Our target was a bacterial STAS domain-containing protein: MLKITRVTGTGTTTLMVSGRIRAEELPDLRRSVEAEPTRDVVLDLSEVSLVDVEVVRFLLHCEMQGIRLAHCPAYVREWMVREKRPP

Our binder, an antibody Fv with a heavy and a light variable domain, began as: VH: QVQLQESGGGLVQPRGSLKLSCAASGFTFSDPNMNWVRQAPGKGLEWVARIIVSDNIIATYYADSVRDRFTISRDDSQSMLYLQMNNLKTEDTGIYYCVRLRGFGRFDYWGQGTTLTVSS VL: DIQLTQSPSSLAVSAGEKVTMNCKSSQNLDQLGYPMNYIAWYRQKPGQSPKLLIYWDSKRASGVPDRFTGSGSGTDFTLTISSVQAEDLAVYYCKQVDIPITFGGGTKLEIK

Modelled complex:
Amino acid sequence: MLKITRVTGTGTTTLMVSGRIRAEELPDLRRSVEAEPTRDVVLDLSEVSLVDVEVVRFLLHCEMQGIRLAHCPAYVREWMVREKRPP
Amino acid sequence: QVQLQESGGGLVQPRGSLKLSCAASGFTFSDPNMNWVRQAPGKGLEWVARIIVSDNIIATYYADSVRDRFTISRDDSQSMLYLQMNNLKTEDTGIYYCVRLRGFGRFDYWGQGTTLTVSS
Amino acid sequence: DIQLTQSPSSLAVSAGEKVTMNCKSSQNLDQLGYPMNYIAWYRQKPGQSPKLLIYWDSKRASGVPDRFTGSGSGTDFTLTISSVQAEDLAVYYCKQVDIPITFGGGTKLEIK
Repeated sequence: MLKITRVTGTGTTTLMVSGRIRAEELPDLRRSVEAEPTRDVVLDLSEVSLVDVEVVRFLLHCEMQGIRLAHCPAYVREWMVREKRPP
Repeated sequence: QVQLQESGGGLVQPRGSLKLSCAASGFTFSDPNMNWVRQAPGKGLEWVARIIVSDNIIATYYADSVRDRFTISRDDSQSMLYLQMNNLKTEDTGIYYCVRLRGFGRFDYWGQGTTLTVSS
Repeated sequence: DIQLTQSPSSLAVSAGEKVTMNCKSSQNLDQLGYPMNYIAWYRQKPGQSPKLLIYWDSKRASGVPDRFTGSGSGTDFTLTISSVQAEDLAVYYCKQVDIPITFGGGTKLEIK
């Protein structure tokens, strides 16, 4: 099950994301990312166990919009690289 | 207070090279994504390049007009952003801005700009 | 690539008047598969660097006066200045946030 724990620092909000993330859970994750548009957002993925391709594409898009990813699992990072749009 | 200060602009002949620098202060430089945006004389804004740092991995992105000629880089220990420009063309003439990217696509701080002129 | 077309290219108004300027996207920004593409608006006063006014279509950046309002969705976006002041003399640019990042051609605002 997707779990999101919010940790607020000086000007930064870290979303501690844990568990399995499927496409049907993306609206909840997006809502959490968009909750405070005036702060910097960091997605901490250290406890993420499983993602599908829709989630990989969402994470790539977040990064391209200036949202930081932290502790991204190696297989997720490698998958994101493969999903990156060719030049 | 956030400060971005570009330097290194000047007059260069076509096919020449020049390296721009941007000194950053007032924020944790290694966290934010950094960009170069340019503006030709009397014209609008054109995005040039982006550098992203995530999990100690560096990713770079370029506009088609500068791909393979320009290289964006950074030195986090000195809080510096760079743009190496090779094989310069007259259409590269303009003011070059160092720009910070924050979440949701915000270019929230811009330097004062440095001017590149490419002329025979 | 997403192209942004701004209109009008220029206009002149008297202080205190309402101004509306438009930004049209070549693609529907709500339907790009990652519904996080946004329009931002920047003001560039003569001889100065651009300054962020509006992001996420309608959110005012810190310190931006209430007279600036962003609105719109899909392909059609507007920036409204409810009561123009002398310091609003500038060129205004819209920008979308997907790579490659693109700006509109700008709208020049002059005060009579």

Every structure and every effect I describe was computed by a structural model, so take them as likely but never tested at the bench. Residues are numbered sequentially along each chain.

### Step 1: light Y38→W

Predicted effect on affinity, light Y38→W: none expected. The parent sequence stayed as it was. Y38, in the first light CDR loop, made an H-bond to the target's E34. W38 gave that up and packed on the target's Q65 instead. Heavy F104 also shifted its packing from E34 to E36. A plausible reading is that the larger aromatic surface made up for the lost H-bond.

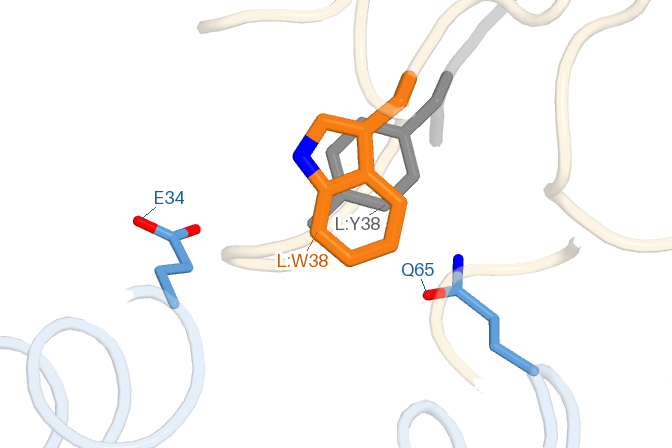
Light Y38→W beside the target's E34 and Q65, with the old side chain in gray, the new one in orange and the target's residues in blue. Throughout, dashed lines are the polar contacts of just the one model drawn; some don't hold up in repeat predictions, and the text doesn't count them.

### Step 2: heavy S54→L + heavy R106→Y + light Y34→S

With heavy S54→L + heavy R106→Y + light Y34→S, the predicted hold of the binder on the target loosened greatly, and we kept the parent sequence. S54, in the second heavy CDR loop, had H-bonded to the target's R77 and to the backbone of L69. Y34, in the first light loop, had packed on R57 and H61, while R106, in the third heavy loop, had only brushed the stretch from P37 to D40. The model could not place the mutant reliably, so there were no new contacts to trust. Leucine cannot H-bond through its side chain as serine did, which may be part of the problem, but the three mutations were not separated.

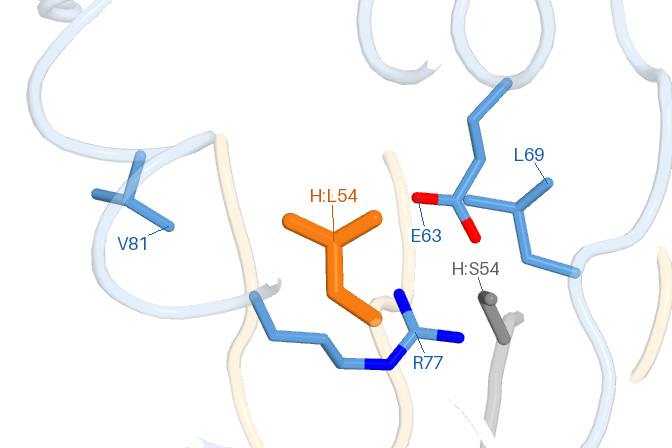
Heavy S54→L beside the target's E63, L69, R77 and V81.

### Step 3: heavy I52→R + heavy L101→T + heavy R102→N

Once heavy I52→R + heavy L101→T + heavy R102→N were made, the interaction with the target was, by prediction, severely undermined. The parent sequence carried on unchanged. I52, in the second heavy loop, had packed on the target's E63. In the third, L101 had packed on Q65 and G66, and R102 had formed a salt bridge with D40. Again the model settled on no dependable arrangement. Asparagine has no charge with which to rebuild that salt bridge, a likely contributor, though the blame cannot be divided among the three.

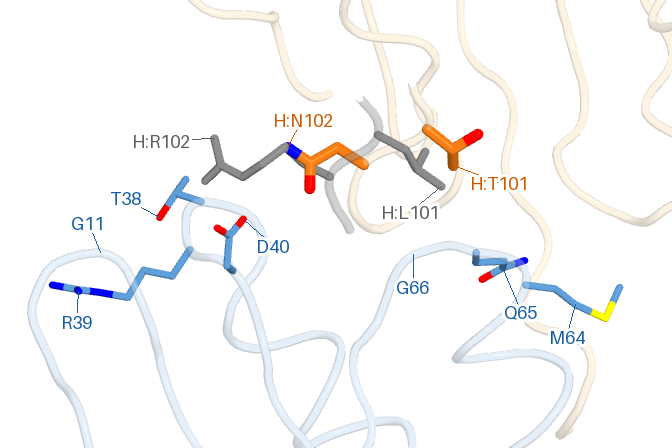
Heavy L101→T and R102→N beside the target's G11, T38, R39, D40, M64, Q65 and G66.

### Step 4: light P35→R

Predicted effect on affinity, light P35→R: beneficial, by a clear margin. This mutation entered the parent sequence. P35, in the first light loop, had packed on the target's R30 and H-bonded to it through its own backbone. R35 kept that backbone H-bond, but its side chain packed on H61. The gain probably came from reach, since arginine is much longer than proline. Elsewhere, heavy F104 lost its backbone H-bonding with Q65, so the improvement was not free of cost.

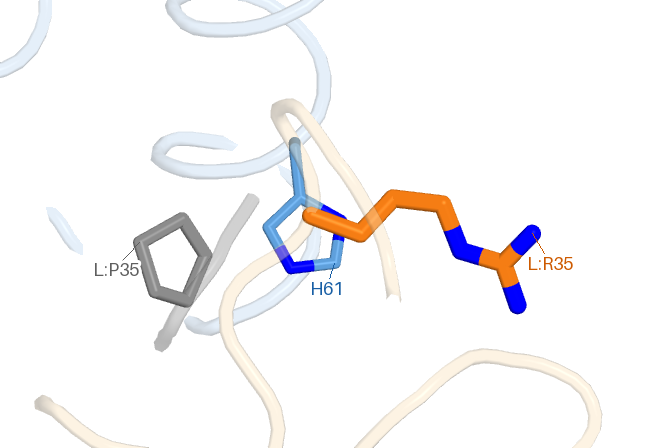
Light P35→R beside the target's H61, with the old binder laid onto the new pose.

### Step 5: heavy P32→Y + heavy N56→G + light I99→F

With heavy P32→Y + heavy N56→G + light I99→F, the predicted hold of the binder on the target tightened clearly, and all three joined the parent sequence. P32, in the first heavy loop, had only grazed the target's R68, and Y32 made no lasting contact. Position 56, in the second heavy loop, touched nothing steadily before or after. I99, in the third light loop, packed on M64, and F99 did the same. Phenylalanine offers a larger greasy surface to that methionine, which may have helped, but no single mutation can claim the gain.

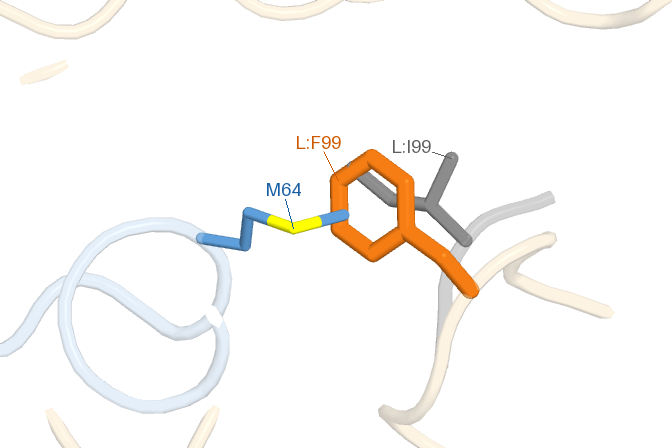
Light I99→F beside the target's M64.

### Step 6: heavy I57→V + light M36→L + light D57→N

Once heavy I57→V + light M36→L + light D57→N were made, the interaction with the target was preserved, by prediction, about as in the parent sequence, which we left alone. Heavy V57, in the second heavy loop, packed on the target's R77 just as I57 had. Light L36, in the first light loop, still packed on R30, F58 and H61 and kept its backbone H-bonds to H61 and Q65, but it let go of E34. Light position 57 touched nothing steadily either way. The swaps at heavy 57 and light 36 exchanged one greasy side chain for another of similar size, which fits the flat result.

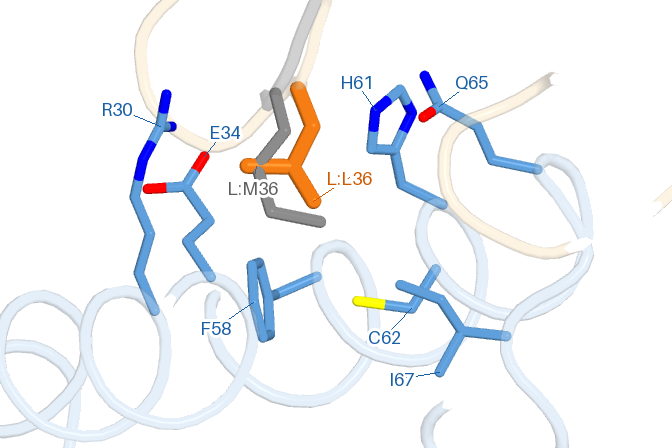
Light M36→L beside the target's R30, E34, F58, H61, C62, Q65 and I67.

### Step 7: heavy R50→W + heavy D55→F + heavy R106→F

Predicted effect on affinity, heavy R50→W + heavy D55→F + heavy R106→F: strongly detrimental. The parent sequence stood. In the second heavy loop, R50 had H-bonded to the backbone of the target's M64, and D55 to the backbone of H71 and C72. In the third, R106 had formed a salt bridge with D40. The mutant got no trustworthy placement. Phenylalanine can supply neither D55's H-bonds nor R106's charge, a reasonable suspicion, but the three changes came as a package.

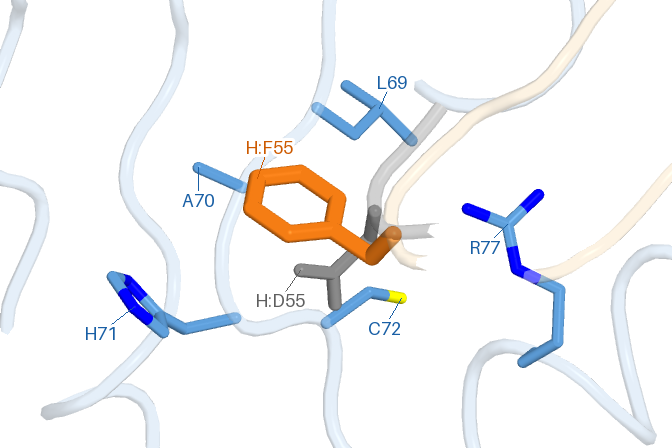
Heavy D55→F beside the target's L69, A70, H71, C72 and R77, with the variant laid onto the earlier design's pose.

### Step 8: heavy R102→N

With heavy R102→N, the predicted hold of the binder on the target loosened, and the parent sequence kept its arginine. This time the mutation stood alone. R102 had packed on the target's D40 and formed a salt bridge with it, whereas N102 managed only an H-bond. Heavy D55 moved too, gaining a salt bridge with R77 but losing its contacts with A70 and H71. The simplest inference is that D40 is better served by a positive charge than by a neutral polar group.

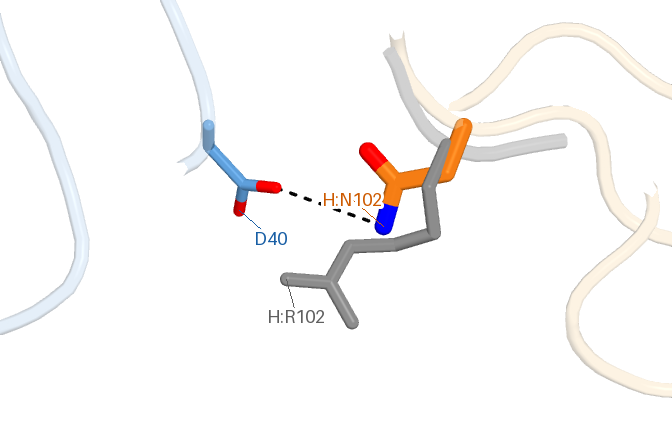
Heavy R102→N beside the target's D40.

### Step 9: heavy D55→L + heavy R102→A + light R35→K

Once heavy D55→L + heavy R102→A + light R35→K were made, the interaction with the target was, by prediction, undermined. We went on with the parent sequence. L55 swapped D55's H-bonds to the backbone of H71 and C72 for packing on C72, R77 and M80. A102 came close to Q65 and G66 without a firm contact, leaving D40 without its salt bridge. Light K35 still packed on H61 and also H-bonded through its backbone to R30. The loss of charged and H-bonding groups on the heavy chain probably mattered, though the shares are unknown.

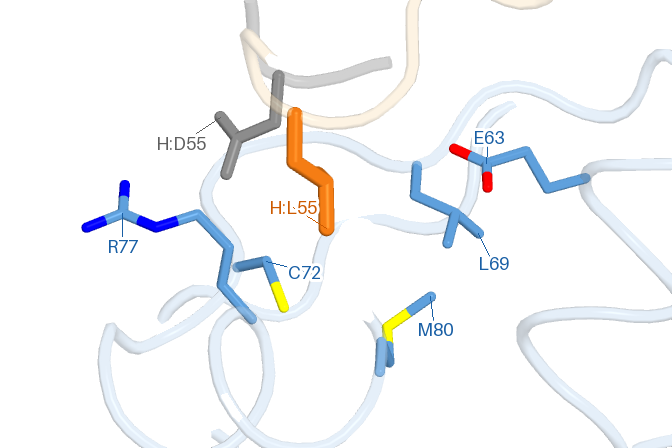
Heavy D55→L beside the target's E63, L69, C72, R77 and M80, with the old binder laid onto the new pose.

### Step 10: heavy I57→V

Predicted effect on affinity, heavy I57→V: none expected. The parent sequence did not change. Here was one of the mutations from step 6 on its own. I57 had packed on the target's R77, and V57 did too. Valine is only slightly smaller than isoleucine and just as greasy, so the two are probably interchangeable here.

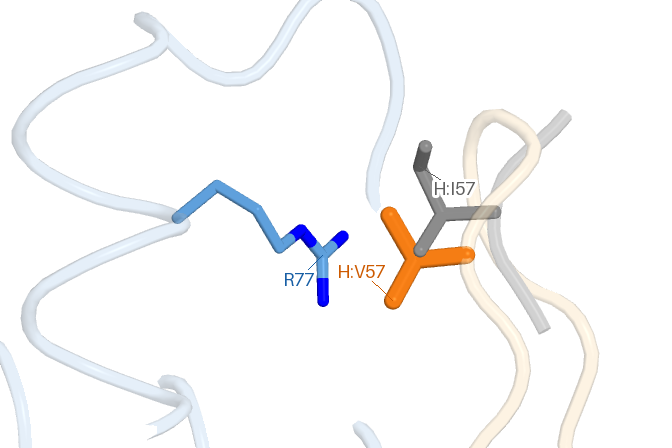
Heavy I57→V beside the target's R77.

### Step 11: heavy I52→Y + heavy L101→I + heavy R102→Y

With heavy I52→Y + heavy L101→I + heavy R102→Y, the predicted hold of the binder on the target loosened greatly, so the parent sequence remained. The contacts looked better than that. Y52 packed on the target's E63 and added an H-bond to it, and I101 packed on both Q65 and G66. Y102 packed on D40 and H-bonded to its backbone, but the salt bridge was gone. Losing that charge pairing may have hurt, yet the contacts do not account for so large a drop.

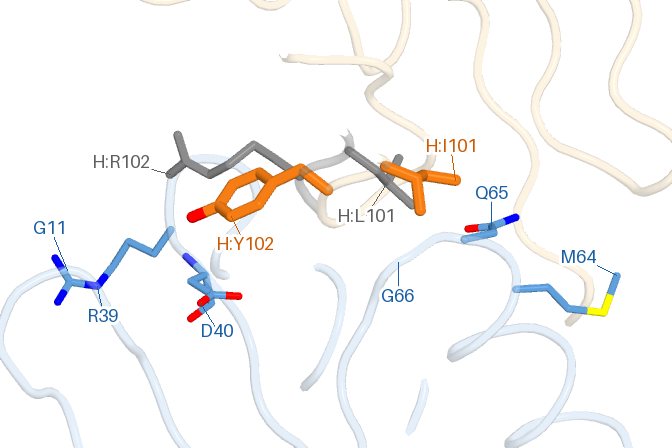
Heavy L101→I and R102→Y beside the target's G11, R39, D40, M64, Q65 and G66.

### Step 12: light Y34→R

Once light Y34→R was made, the interaction with the target was, by prediction, undermined, and the parent sequence kept its tyrosine. Y34 had packed on the target's R57, F58 and H61. R34 turned to E54, packing on it and forming a salt bridge. The new charge pairing apparently did not repay the lost aromatic packing.

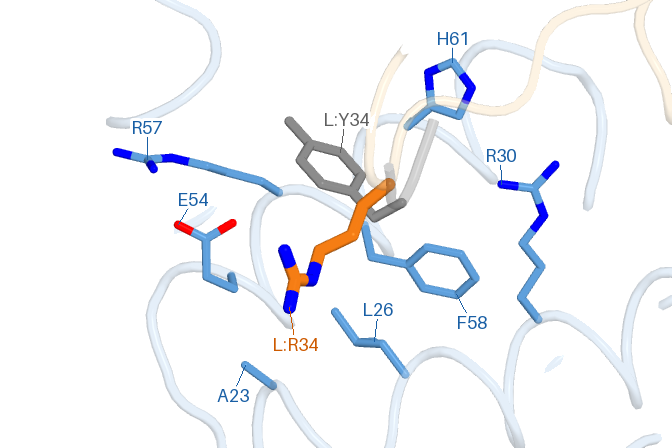
Light Y34→R beside the target's A23, L26, R30, E54, R57, F58 and H61.

### Step 13: heavy I57→V + light M36→L + light P100→T

Predicted effect on affinity, heavy I57→V + light M36→L + light P100→T: beneficial, clearly so. All three entered the parent sequence. V57 again packed on the target's R77. L36 packed on R30, F58, H61, C62 and Q65, with a backbone H-bond to Q65. Position 100, in the third light loop, had no steady contact before or after. Heavy N33 gained an H-bond to the backbone of E63, while heavy S54 lost its H-bond to the backbone of L69. Heavy I57→V had been neutral alone, but that does not single out either partner, and the contacts leave the source of the gain open.

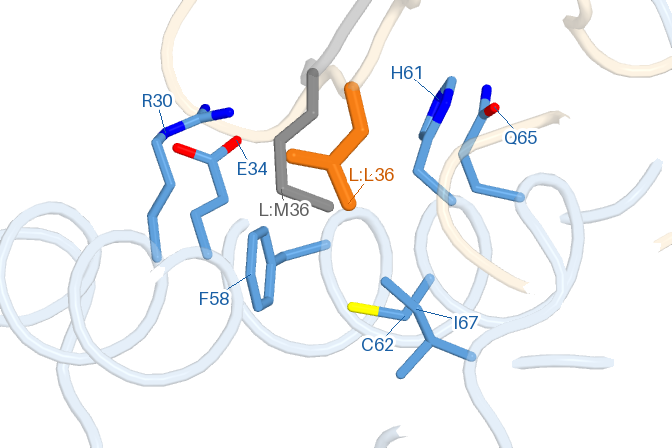
Light M36→L beside the target's R30, E34, F58, H61, C62, Q65 and I67.

### Step 14: heavy V53→T + light N37→S + light D57→N

With heavy V53→T + light N37→S + light D57→N, the predicted hold of the binder on the target was essentially unchanged, and so was the parent sequence. Heavy 53 and light 57 had no steady contact with either residue. Light 37, in the first light loop, only skimmed the target's Q65 both times. Side chains with so little contact probably had little to lose.

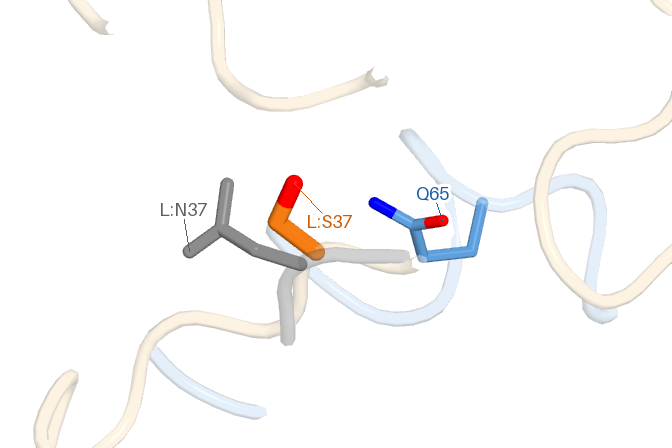
Light N37→S beside the target's Q65.

### Step 15: heavy F104→S + light Y34→Q + light F99→R

Once heavy F104→S + light Y34→Q + light F99→R were made, the interaction with the target was, by prediction, severely undermined. The parent sequence was retained. F104, in the third heavy loop, had packed on the target's V33, E34, P37, V41 and I67. S104 kept only the backbone H-bonding with Q65. Q34 exchanged tyrosine's packing for an H-bond to R30, and R99 held on to M64 but lost L60 and K84. Three aromatic side chains went at once, and their lost packing is the likeliest cause, in proportions we cannot assign.

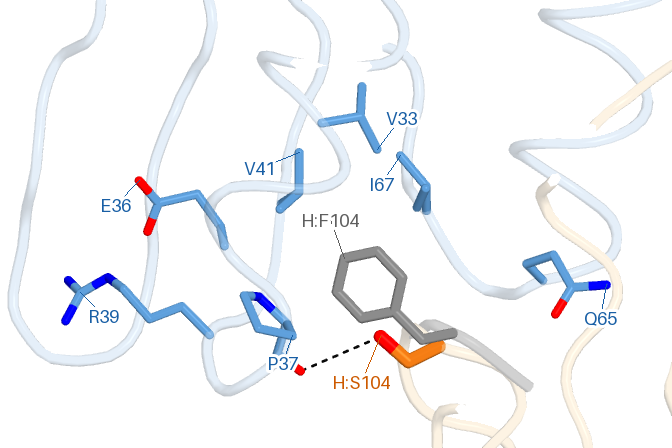
Heavy F104→S beside the target's V33, E36, P37, R39, V41, Q65 and I67.

### Step 16: heavy V57→I + light Q31→E + light R35→M

Predicted effect on affinity, heavy V57→I + light Q31→E + light R35→M: none expected. The parent sequence was not altered. I57 packed on the target's R77 as V57 had. Q31, in the first light loop, had packed on R30, and E31 lost that contact. M35 kept both the packing on H61 and the backbone H-bond to R30. Methionine is also long and flexible, which may be why it could stand in for arginine.

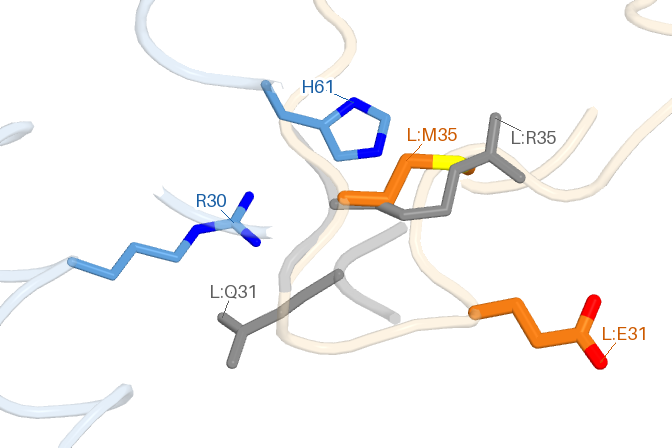
Light Q31→E and R35→M beside the target's R30 and H61.

### What this target wants

The best design overall was the parent sequence left by step 13, predicted to bind far better than the start: VH: QVQLQESGGGLVQPRGSLKLSCAASGFTFSDYNMNWVRQAPGKGLEWVARIIVSDGVIATYYADSVRDRFTISRDDSQSMLYLQMNNLKTEDTGIYYCVRLRGFGRFDYWGQGTTLTVSS VL: DIQLTQSPSSLAVSAGEKVTMNCKSSQNLDQLGYRLNYIAWYRQKPGQSPKLLIYWDSKRASGVPDRFTGSGSGTDFTLTISSVQAEDLAVYYCKQVDFTITFGGGTKLEIK

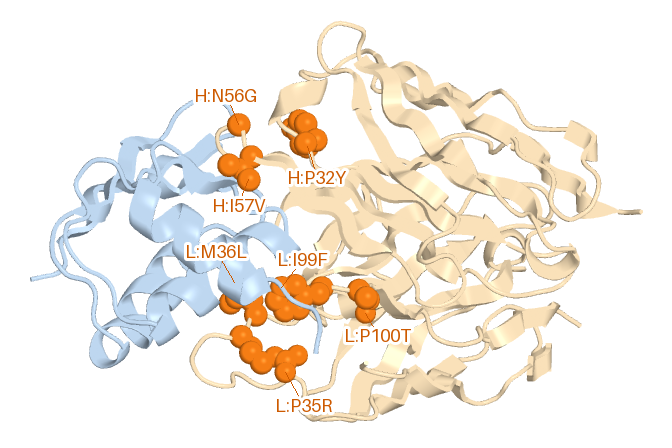
The whole final complex, with the target in pale blue, the binder in pale orange and the side chains that differ from the start as orange spheres.

The predictions favor a positive charge at heavy 102, facing the target's D40. Asparagine was worse there by itself, and alanine, tyrosine and asparagine all appeared in losing combinations. They also favor an aromatic side chain at light 34, against R57, F58 and H61: arginine alone was worse, and serine and glutamine each sat in groups that failed badly.

Other lessons are softer. Heavy F104 fills a largely greasy patch formed by V33, P37, V41 and I67, so a large aromatic looks right, but serine was tried only in company. Heavy D55 H-bonds to the backbone of C72, and both greasy replacements came in losing groups. Light 99 seems to suit a greasy aromatic against L60 and M64, again without an isolated test.

At light 35, a long side chain that reaches H61 looks better than proline. Heavy 57 accepts valine or isoleucine against R77, and light 38 tolerated tryptophan for tyrosine.

What the predictions advise against is giving up the charge at heavy 102 or the aromatic ring at light 34, and trading heavy D55 or F104 for side chains that cannot do the same job.